A nanobody against the deacylase YbaK

The starting design was a nanobody of 121 residues, modelled against the Cys-tRNA(Pro)/Cys-tRNA(Cys) deacylase YbaK from Vibrionaceae, with all three CDR loops on the target. Every structure and binding outcome described here was computed, not measured. Residues are numbered sequentially along each chain, not by an antibody scheme.

Target sequence: MTSIDTPILSILRDAGIAHRLLPHESEATTILDAATQRGVKPDQLVKSMLLRDMGGQMALACVPGTASVDPKKVRDLLGCRRMTMVDSKHVQSITGYSPGMVTPISVFGMLPIFFDPSLGEFEYINISSGSPMAGVELRFQDLVDFCGPTIADIRRDDETAT

Starting design: QVQLVESGGGLVQAGGSLRLSCAASGYTDSILAMGWFRQAPGKEREGVAAMALRTGFTLYADSVKGRFTISRDKGKNTVYLQMDSLKPEDTATYYCAARLRTSLVWEFDQWGQGTQVTVSS

The two are predicted to dock like this:
Amino acid sequence: MTSIDTPILSILRDAGIAHRLLPHESEATTILDAATQRGVKPDQLVKSMLLRDMGGQMALACVPGTASVDPKKVRDLLGCRRMTMVDSKHVQSITGYSPGMVTPISVFGMLPIFFDPSLGEFEYINISSGSPMAGVELRFQDLVDFCGPTIADIRRDDETAT
Amino acid sequence: QVQLVESGGGLVQAGGSLRLSCAASGYTDSILAMGWFRQAPGKEREGVAAMALRTGFTLYADSVKGRFTISRDKGKNTVYLQMDSLKPEDTATYYCAARLRTSLVWEFDQWGQGTQVTVSS
């Protein structure tokens, strides 16, 4: 069996953070697919979105898997004029990393991190492992303690509505 | 207690390359990220590239993506900025900066003295 080893997993081991690898049968293409393959609820997945303002200020905003980030709420928290989400196609050109490597773990120490309070509704949550073939489960509080996010309302109020 | 010393600046023709170095000394275990900023005369300082030292994660300004590469020396707290395909617009004073564990905001708050890069047409 091929073992998965990524920079994200190395960081977790080095920090002594308890975690569990949740393998996929195939590459997941959506949050719902990833959650199904891992056997967890979609809202246990941490959806991490990279945001940028016109001046190059960046932030990472994290919401449950079924929610979306409201860039205006993040802009207001940072006190800047305008923020937009970085399109997934451009994440690699800006960061040198695939979108799956942009997580609260990987950006720690480099830019502000915001968590929506609804992530705290679960004791255990999932982040990307850095491999498309697995997610990583860890305690929500351990993730908060590691990356020191600002916990604030940052999600779109009506995205799950029809 | 962290000192940052830049080197490698100079004059180069458009299309040329330079490699900047930044050596960190002092209580370097406190450094979470290092990066490069630049300021041209009459302009605001802007971020160019940054690296989270623990993870290797990098960020680049749009204006330099694909041309500039940030890297680090394994075993030392030295970061480099490889600047390829230089343009006259890249002319600026380039500053190394660090973000420490004790910084409660996302700002880089430790700065080097700067090194001049001049790109002639």

The binder gathered around target M110, touching it with A33 of CDR1 and A50, A52, F57 and L59 of CDR2. CDR2 also formed hydrogen bonds to target T95, Y97 and S106. From CDR3, R99 bonded to the backbone of target G109, and W106 lay against target Q57, L111 and P112. The framework contributed too, including a salt bridge from D62 to target R52.

The first round tried R54S+L59A in CDR2. Binder R54 had only grazed target I11, D14, A15 and F146, whereas L59 rested on target M58, T95, M110 and L111. Predicted binding was reduced, and the variant could not be placed reliably. Alanine may have left a gap over that largely hydrophobic patch, although neither substitution was tested alone.

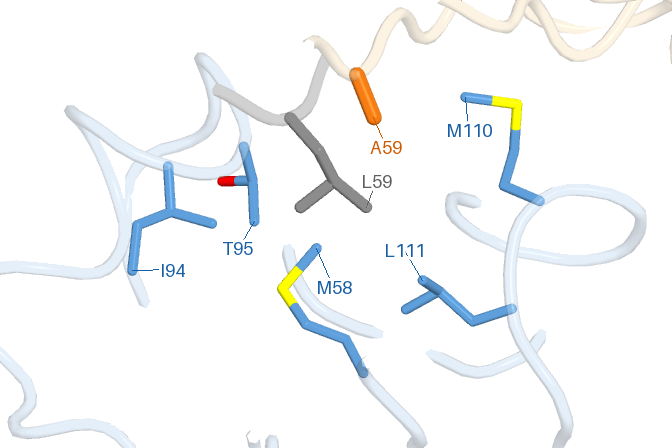
Binder L59A is shown beside target M58, T95, M110 and L111, with the old side chain gray, the new one orange and target residues blue. Dashes in these pictures mark polar contacts in a single prediction; the text goes by what most predictions agree on, which may be fewer bonds.

Round two, again from the starting design, made T58R+L59F, changing the same leucine and a threonine that hydrogen-bonded to the backbone of target T95. The pair was inferior by the score. No dependable pose emerged; loss of the threonine hydroxyl and crowding by the aromatic ring were both plausible causes.

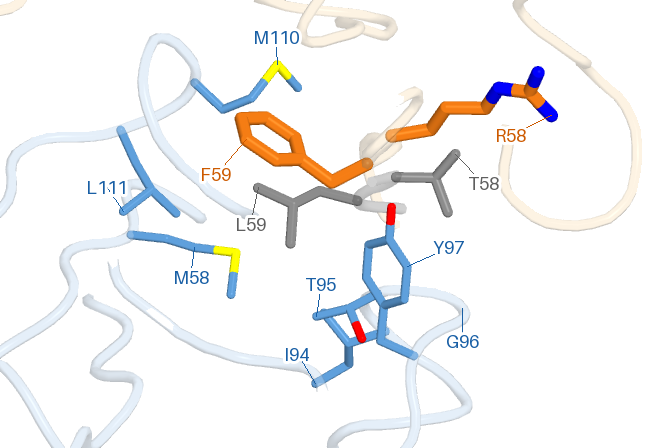
Binder T58R+L59F is shown with target M58, T95, Y97, M110 and L111.

Next came L32W+T55H. Binder L32 lay against target F108 and G109, while T55 touched target I11 and S106 and bonded to the S106 backbone. This variant was predicted to bind worse. Its position on the target was uncertain, but both side chains had grown, and either might have exceeded the available space.

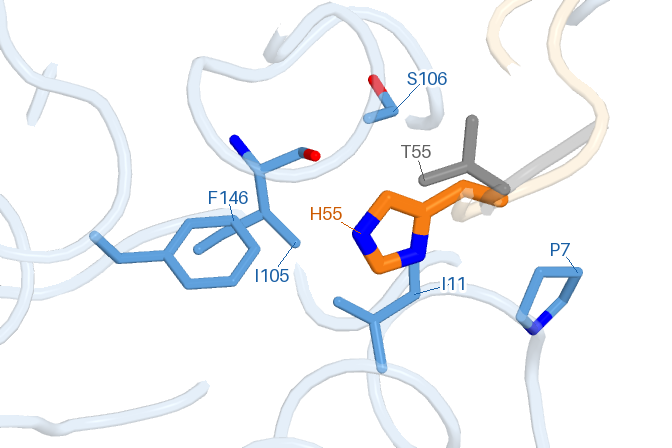
Binder T55H is laid onto the earlier design's pose, near target P7, I11, S106 and F146.

Round four made the single substitution L104R in CDR3, where the leucine had no consistent contact with the target. Predicted binding was reduced, with no reliable pose. The contacts did not explain this result.

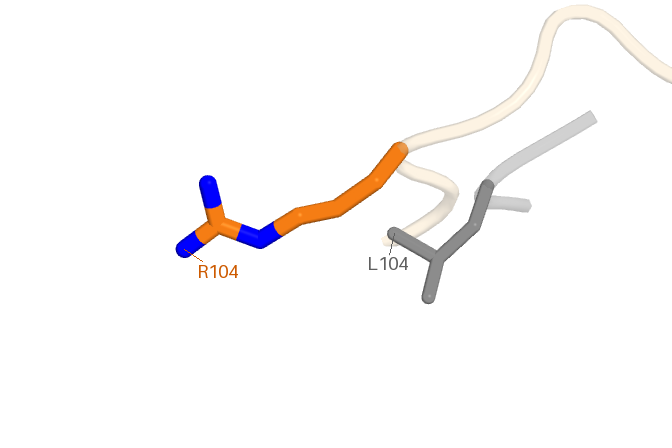
Binder L104R is shown with no target residue close enough to be drawn.

In round five, L59F was tried alone, replacing the leucine that lay on target M58, T95, M110 and L111. It was inferior by the score, and the complex was poorly defined. Phenylalanine is also hydrophobic, so the likely difficulty was shape: a broad, rigid ring cannot always occupy the place of a branched aliphatic chain.

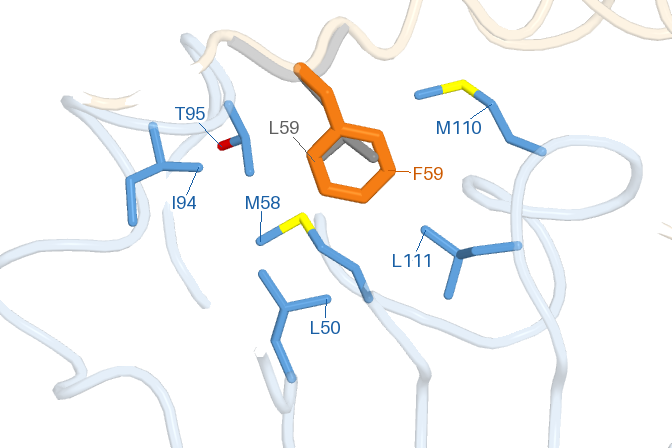
Binder L59F is laid onto the earlier design's pose, among target M58, I94, T95, M110 and L111.

Round six introduced T55K at the threonine that sat against target I11 and bonded to the backbone of target S106. The lysine variant was predicted to bind worse and found no convincing placement. A long, charged side chain probably suited this partly nonpolar site less well than a compact one.

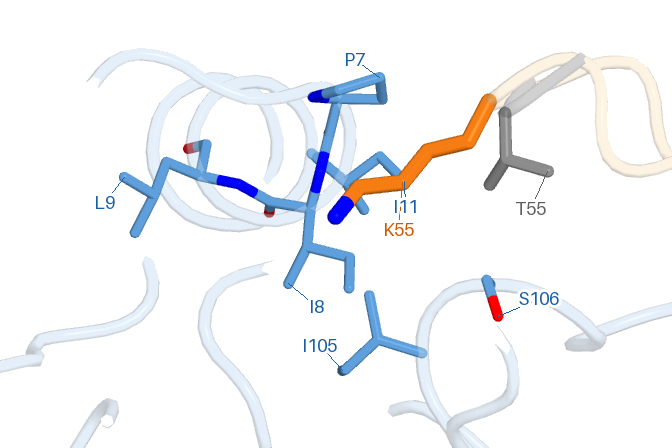
Binder T55K is laid onto the earlier design's pose, beside target P7, I11, I105 and S106.

Round seven combined F57Y+F108M. Binder F57 contacted target T95, Y97, V102, S106, V107 and M110, with a backbone hydrogen bond to Y97; the binder's own F108, in CDR3, only brushed target M110. Predicted binding was essentially unchanged, and the pair was not kept. The pose shifted, leaving Y57 against target Y97, S106, V107 and M110 and binder M108 without a steady partner. Binder A52 gained contact with target G109, while binder L32, A33 and G56 lost interactions. A second kind of aromatic ring appeared tolerable at position 57.

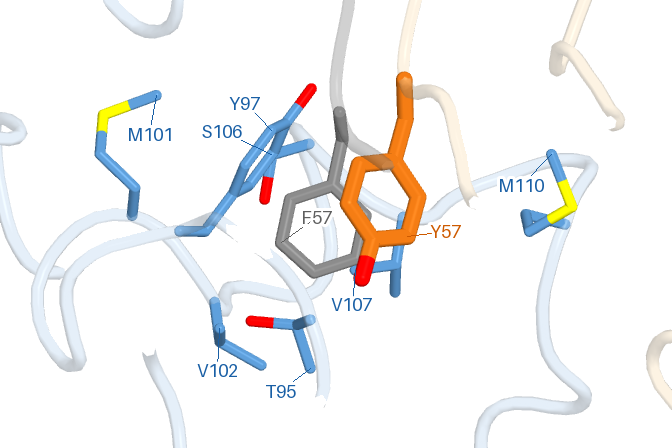
Binder F57Y is shown with target T95, Y97, V102, S106, V107 and M110.

Round eight made T55L+T58L, replacing the threonines that bonded to the target backbone at S106 and T95, respectively. By the score, the result was inferior. It gave no trustworthy pose, so the effects of added bulk and lost hydroxyls could not be told apart at either position.

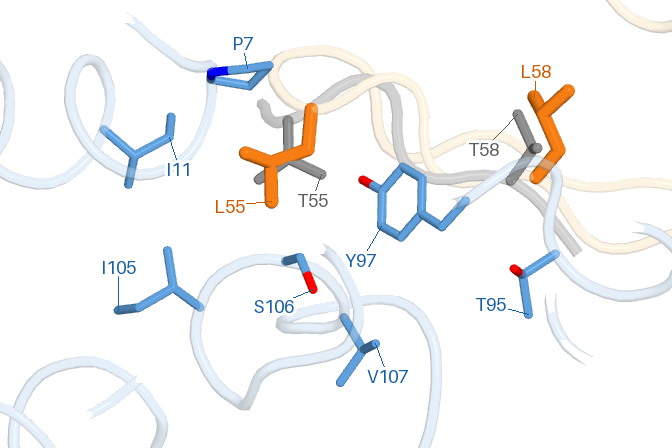
Binder T55L+T58L is shown with target I11, T95, Y97 and S106.

G56S+W106H followed. The backbone of binder G56 bonded to target Y97, and W106 covered target Q57, L111 and P112. Predicted binding was reduced, and the binder's placement became doubtful. Serine may have restricted a backbone that needed glycine's freedom, or histidine may have offered too little nonpolar surface.

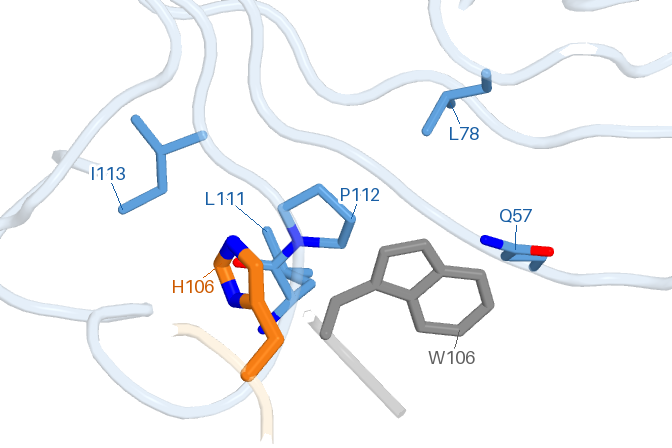
Binder W106H is shown near target Q57, L78, L111 and P112.

Round ten tried F57L+T58I, altering the ring that spanned target Y97, V107 and M110 and the threonine bonded to target T95. The variant was predicted to bind worse, so the starting sequence remained the best design so far. With no clear pose, the loss of aromatic surface or of the hydroxyl could only be suspected as the cause.

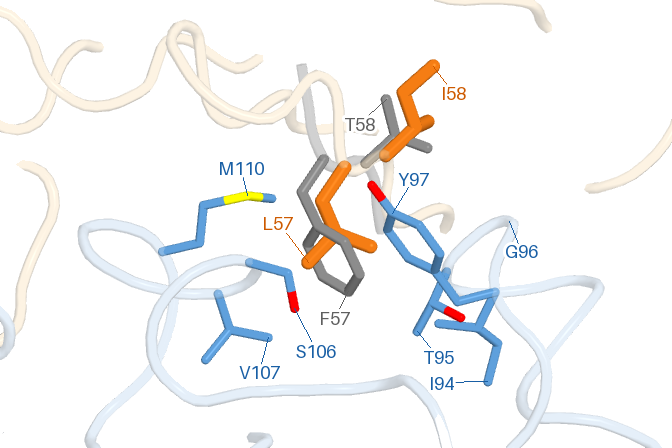
Binder F57L+T58I is shown with target T95, Y97, S106, V107 and M110.

Round eleven made A33S in CDR1, where the alanine had touched target M110. Predicted binding was greatly improved, and this became the best design so far. S33 formed a hydrogen bond to the backbone of target G109. Further bonds appeared from binder T58 to target Y97, and from binder K65 and R99 to the backbones of target S93 and M110, respectively. Binder G56 lost its bond to target Y97, and F57 its contacts with target T95 and V102. The small hydroxyl probably satisfied an exposed backbone group and helped settle the surrounding interface.

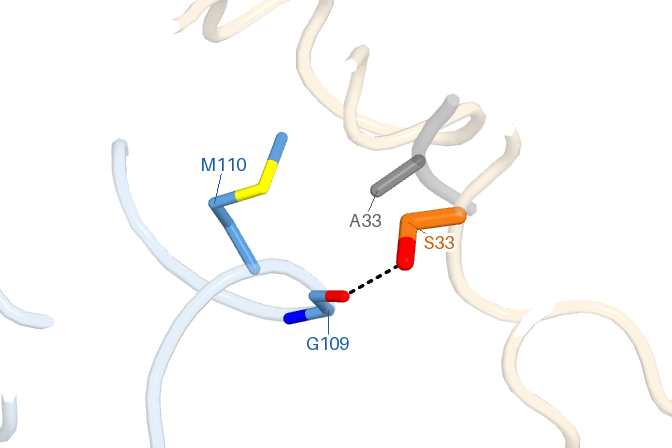
Binder A33S is shown beside target G109 and M110.

On that background, round twelve added T55V+S103V. Binder T55 still touched target I11 and bonded to target S106, while S103 in CDR3 had no lasting contact. The pair was superior by the score and was carried forward. V55 gave up the hydrogen bond but contacted target I11, S106, F108 and F146, and V103 lightly touched target L78 and P112. Binder T102 now met target L111 and P112, and L104 met target Q57, whereas L59 left target T95 and W106 left target P112. Valine has threonine's shape without its polarity, which may explain why it fitted where histidine, lysine and leucine apparently had not. The changes in CDR3 could equally have contributed.

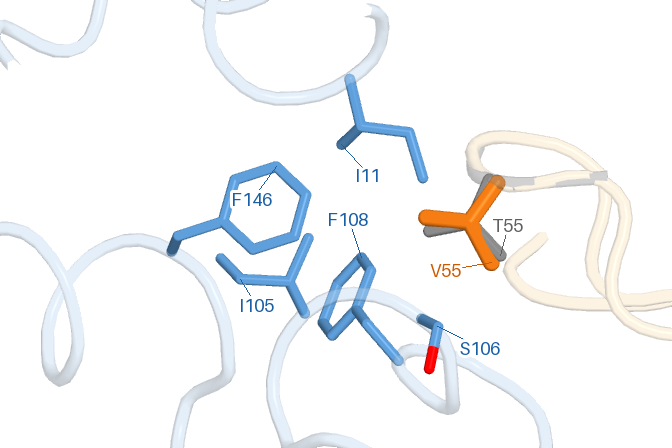
Binder T55V is shown with target I11, I105, S106, F108 and F146.

Round thirteen tested T102K. This CDR3 threonine bonded to the backbone of target G109 and leaned on target L111 and P112. Predicted binding stayed about the same, and threonine was retained. K102 made no steady contact, but binder R99 gained packing against target M110, which may have offset the loss.

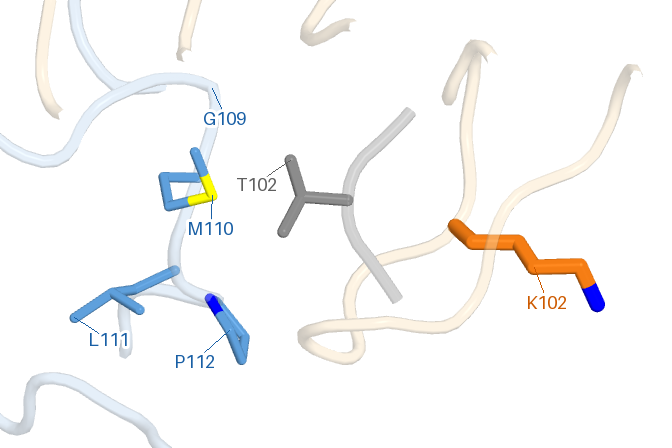
Binder T102K is shown with target G109, M110, L111 and P112.

Round fourteen made T102V+L104R, changing that same threonine and a leucine that by then touched target Q57 and L78. The variant was predicted to bind better and became the best design so far. V102 lay along target G109, M110, L111 and P112, a nonpolar stretch suited to valine. R104 kept the contact with target Q57 and bonded to the backbones of target L78 and G79. L104R alone had reduced predicted binding in round four, so arginine may have been useful only once the loop lay within reach of the target. Alternatively, V102 may have supplied the gain.

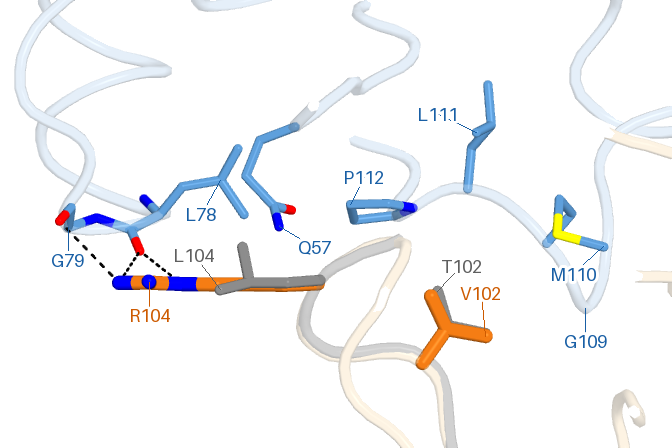
Binder T102V+L104R is shown with target Q57, L78, G79 and G109 through P112.

Round fifteen tried A50S+A52Y in CDR2. Both alanines contacted target M110, and A52 also touched target G109. Predicted binding was sharply reduced, and the pair was dropped. S50 scarcely reached target M110, while Y52 spread across target S106 through M110. Binder V55 lost target F108 and F146, and F57 exchanged target S106 for T95. The tyrosine seemed to make its contacts by displacing its neighbours, although the polar serine might also have been costly.

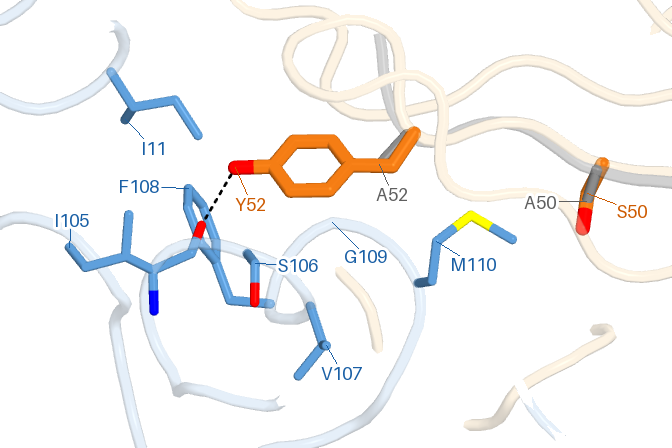
Binder A50S+A52Y is shown with target I11 and I105 through M110.

Round sixteen introduced L59Y at the leucine resting on target M58 and M110. It was inferior by the score, and leucine stayed. Y59 touched the same residues, but binder T58 lost its hydrogen bonds to target Y97, and F57 again traded target S106 for T95. As with phenylalanine earlier, the ring was probably too bulky, here disturbing the adjacent residues.

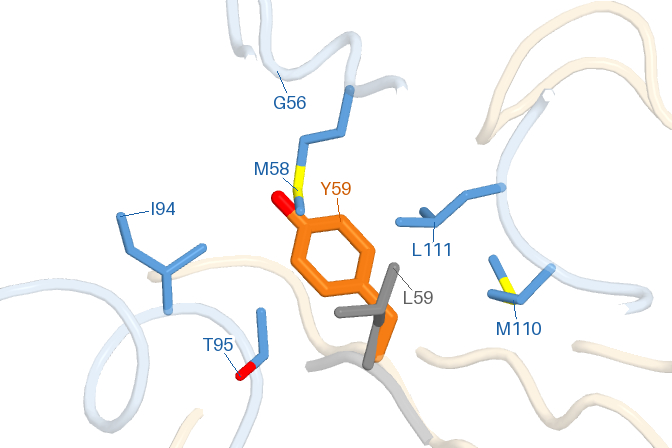
Binder L59Y is shown among target M58, I94, T95, M110 and L111.

Round seventeen made A52V alone, at the alanine against target G109 and M110. This variant was predicted to bind far worse and was not kept. V52 retained those contacts and added target F108, and binder R99 gained a bond to the backbone of target G109. The contacts did not account for the drop, but together with the tyrosine variant it suggested room for little more than a methyl group.

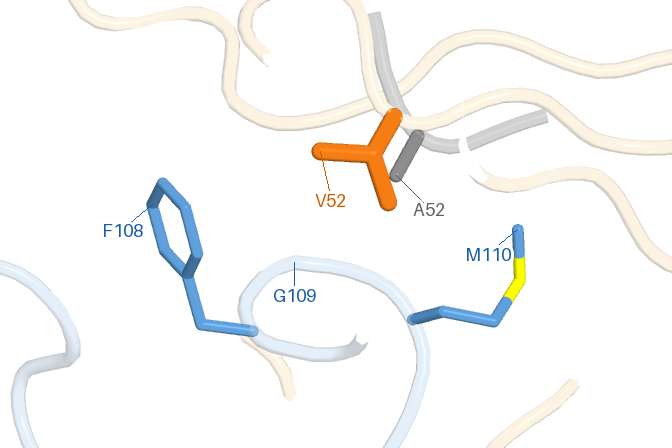
Binder A52V is shown beside target F108, G109 and M110.

The best design overall was that of round fourteen, carrying A33S+T55V+T102V+S103V+L104R. It was predicted to bind far better than the starting design, and its interface was modelled with confidence.

Final design: QVQLVESGGGLVQAGGSLRLSCAASGYTDSILSMGWFRQAPGKEREGVAAMALRVGFTLYADSVKGRFTISRDKGKNTVYLQMDSLKPEDTATYYCAARLRVVRVWEFDQWGQGTQVTVSS

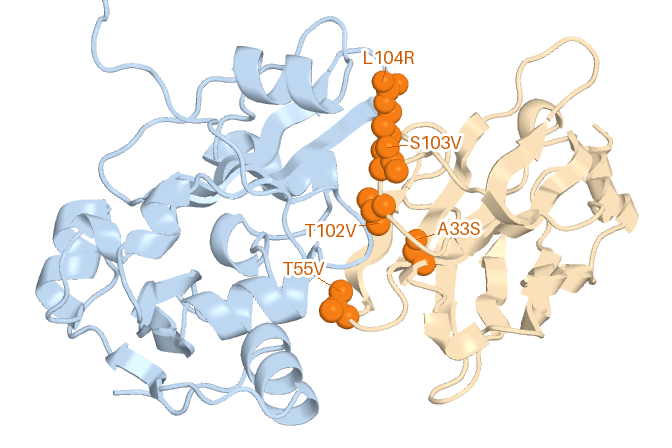
The whole final complex is shown with the target pale blue, the binder pale orange and the side chains that differ from the start as orange spheres.

Against this target, the predictions favored a binder that fitted closely around target M110 and hydrogen-bonded to exposed backbone. On the binder, that meant alanines at 50 and 52, leucine at 59 and an aromatic ring at 57. Serine at 33, bonding to target G109, gave the only improvement traced to a single substitution. Binder T58, K65 and R99 supplied further polar links. Compact nonpolar valines at 55 and 102 and an arginine at 104 reaching target L78 and G79 were also favored, though each only as part of a pair, and the arginine not in the starting design. The predictions disfavored enlarging position 52, aromatic rings at 59 and long or bulky side chains at 55, and every pair that replaced T58 was inferior. Small changes that preserved the fit of CDR2 fared better than added bulk, even when the larger residue touched more of the target.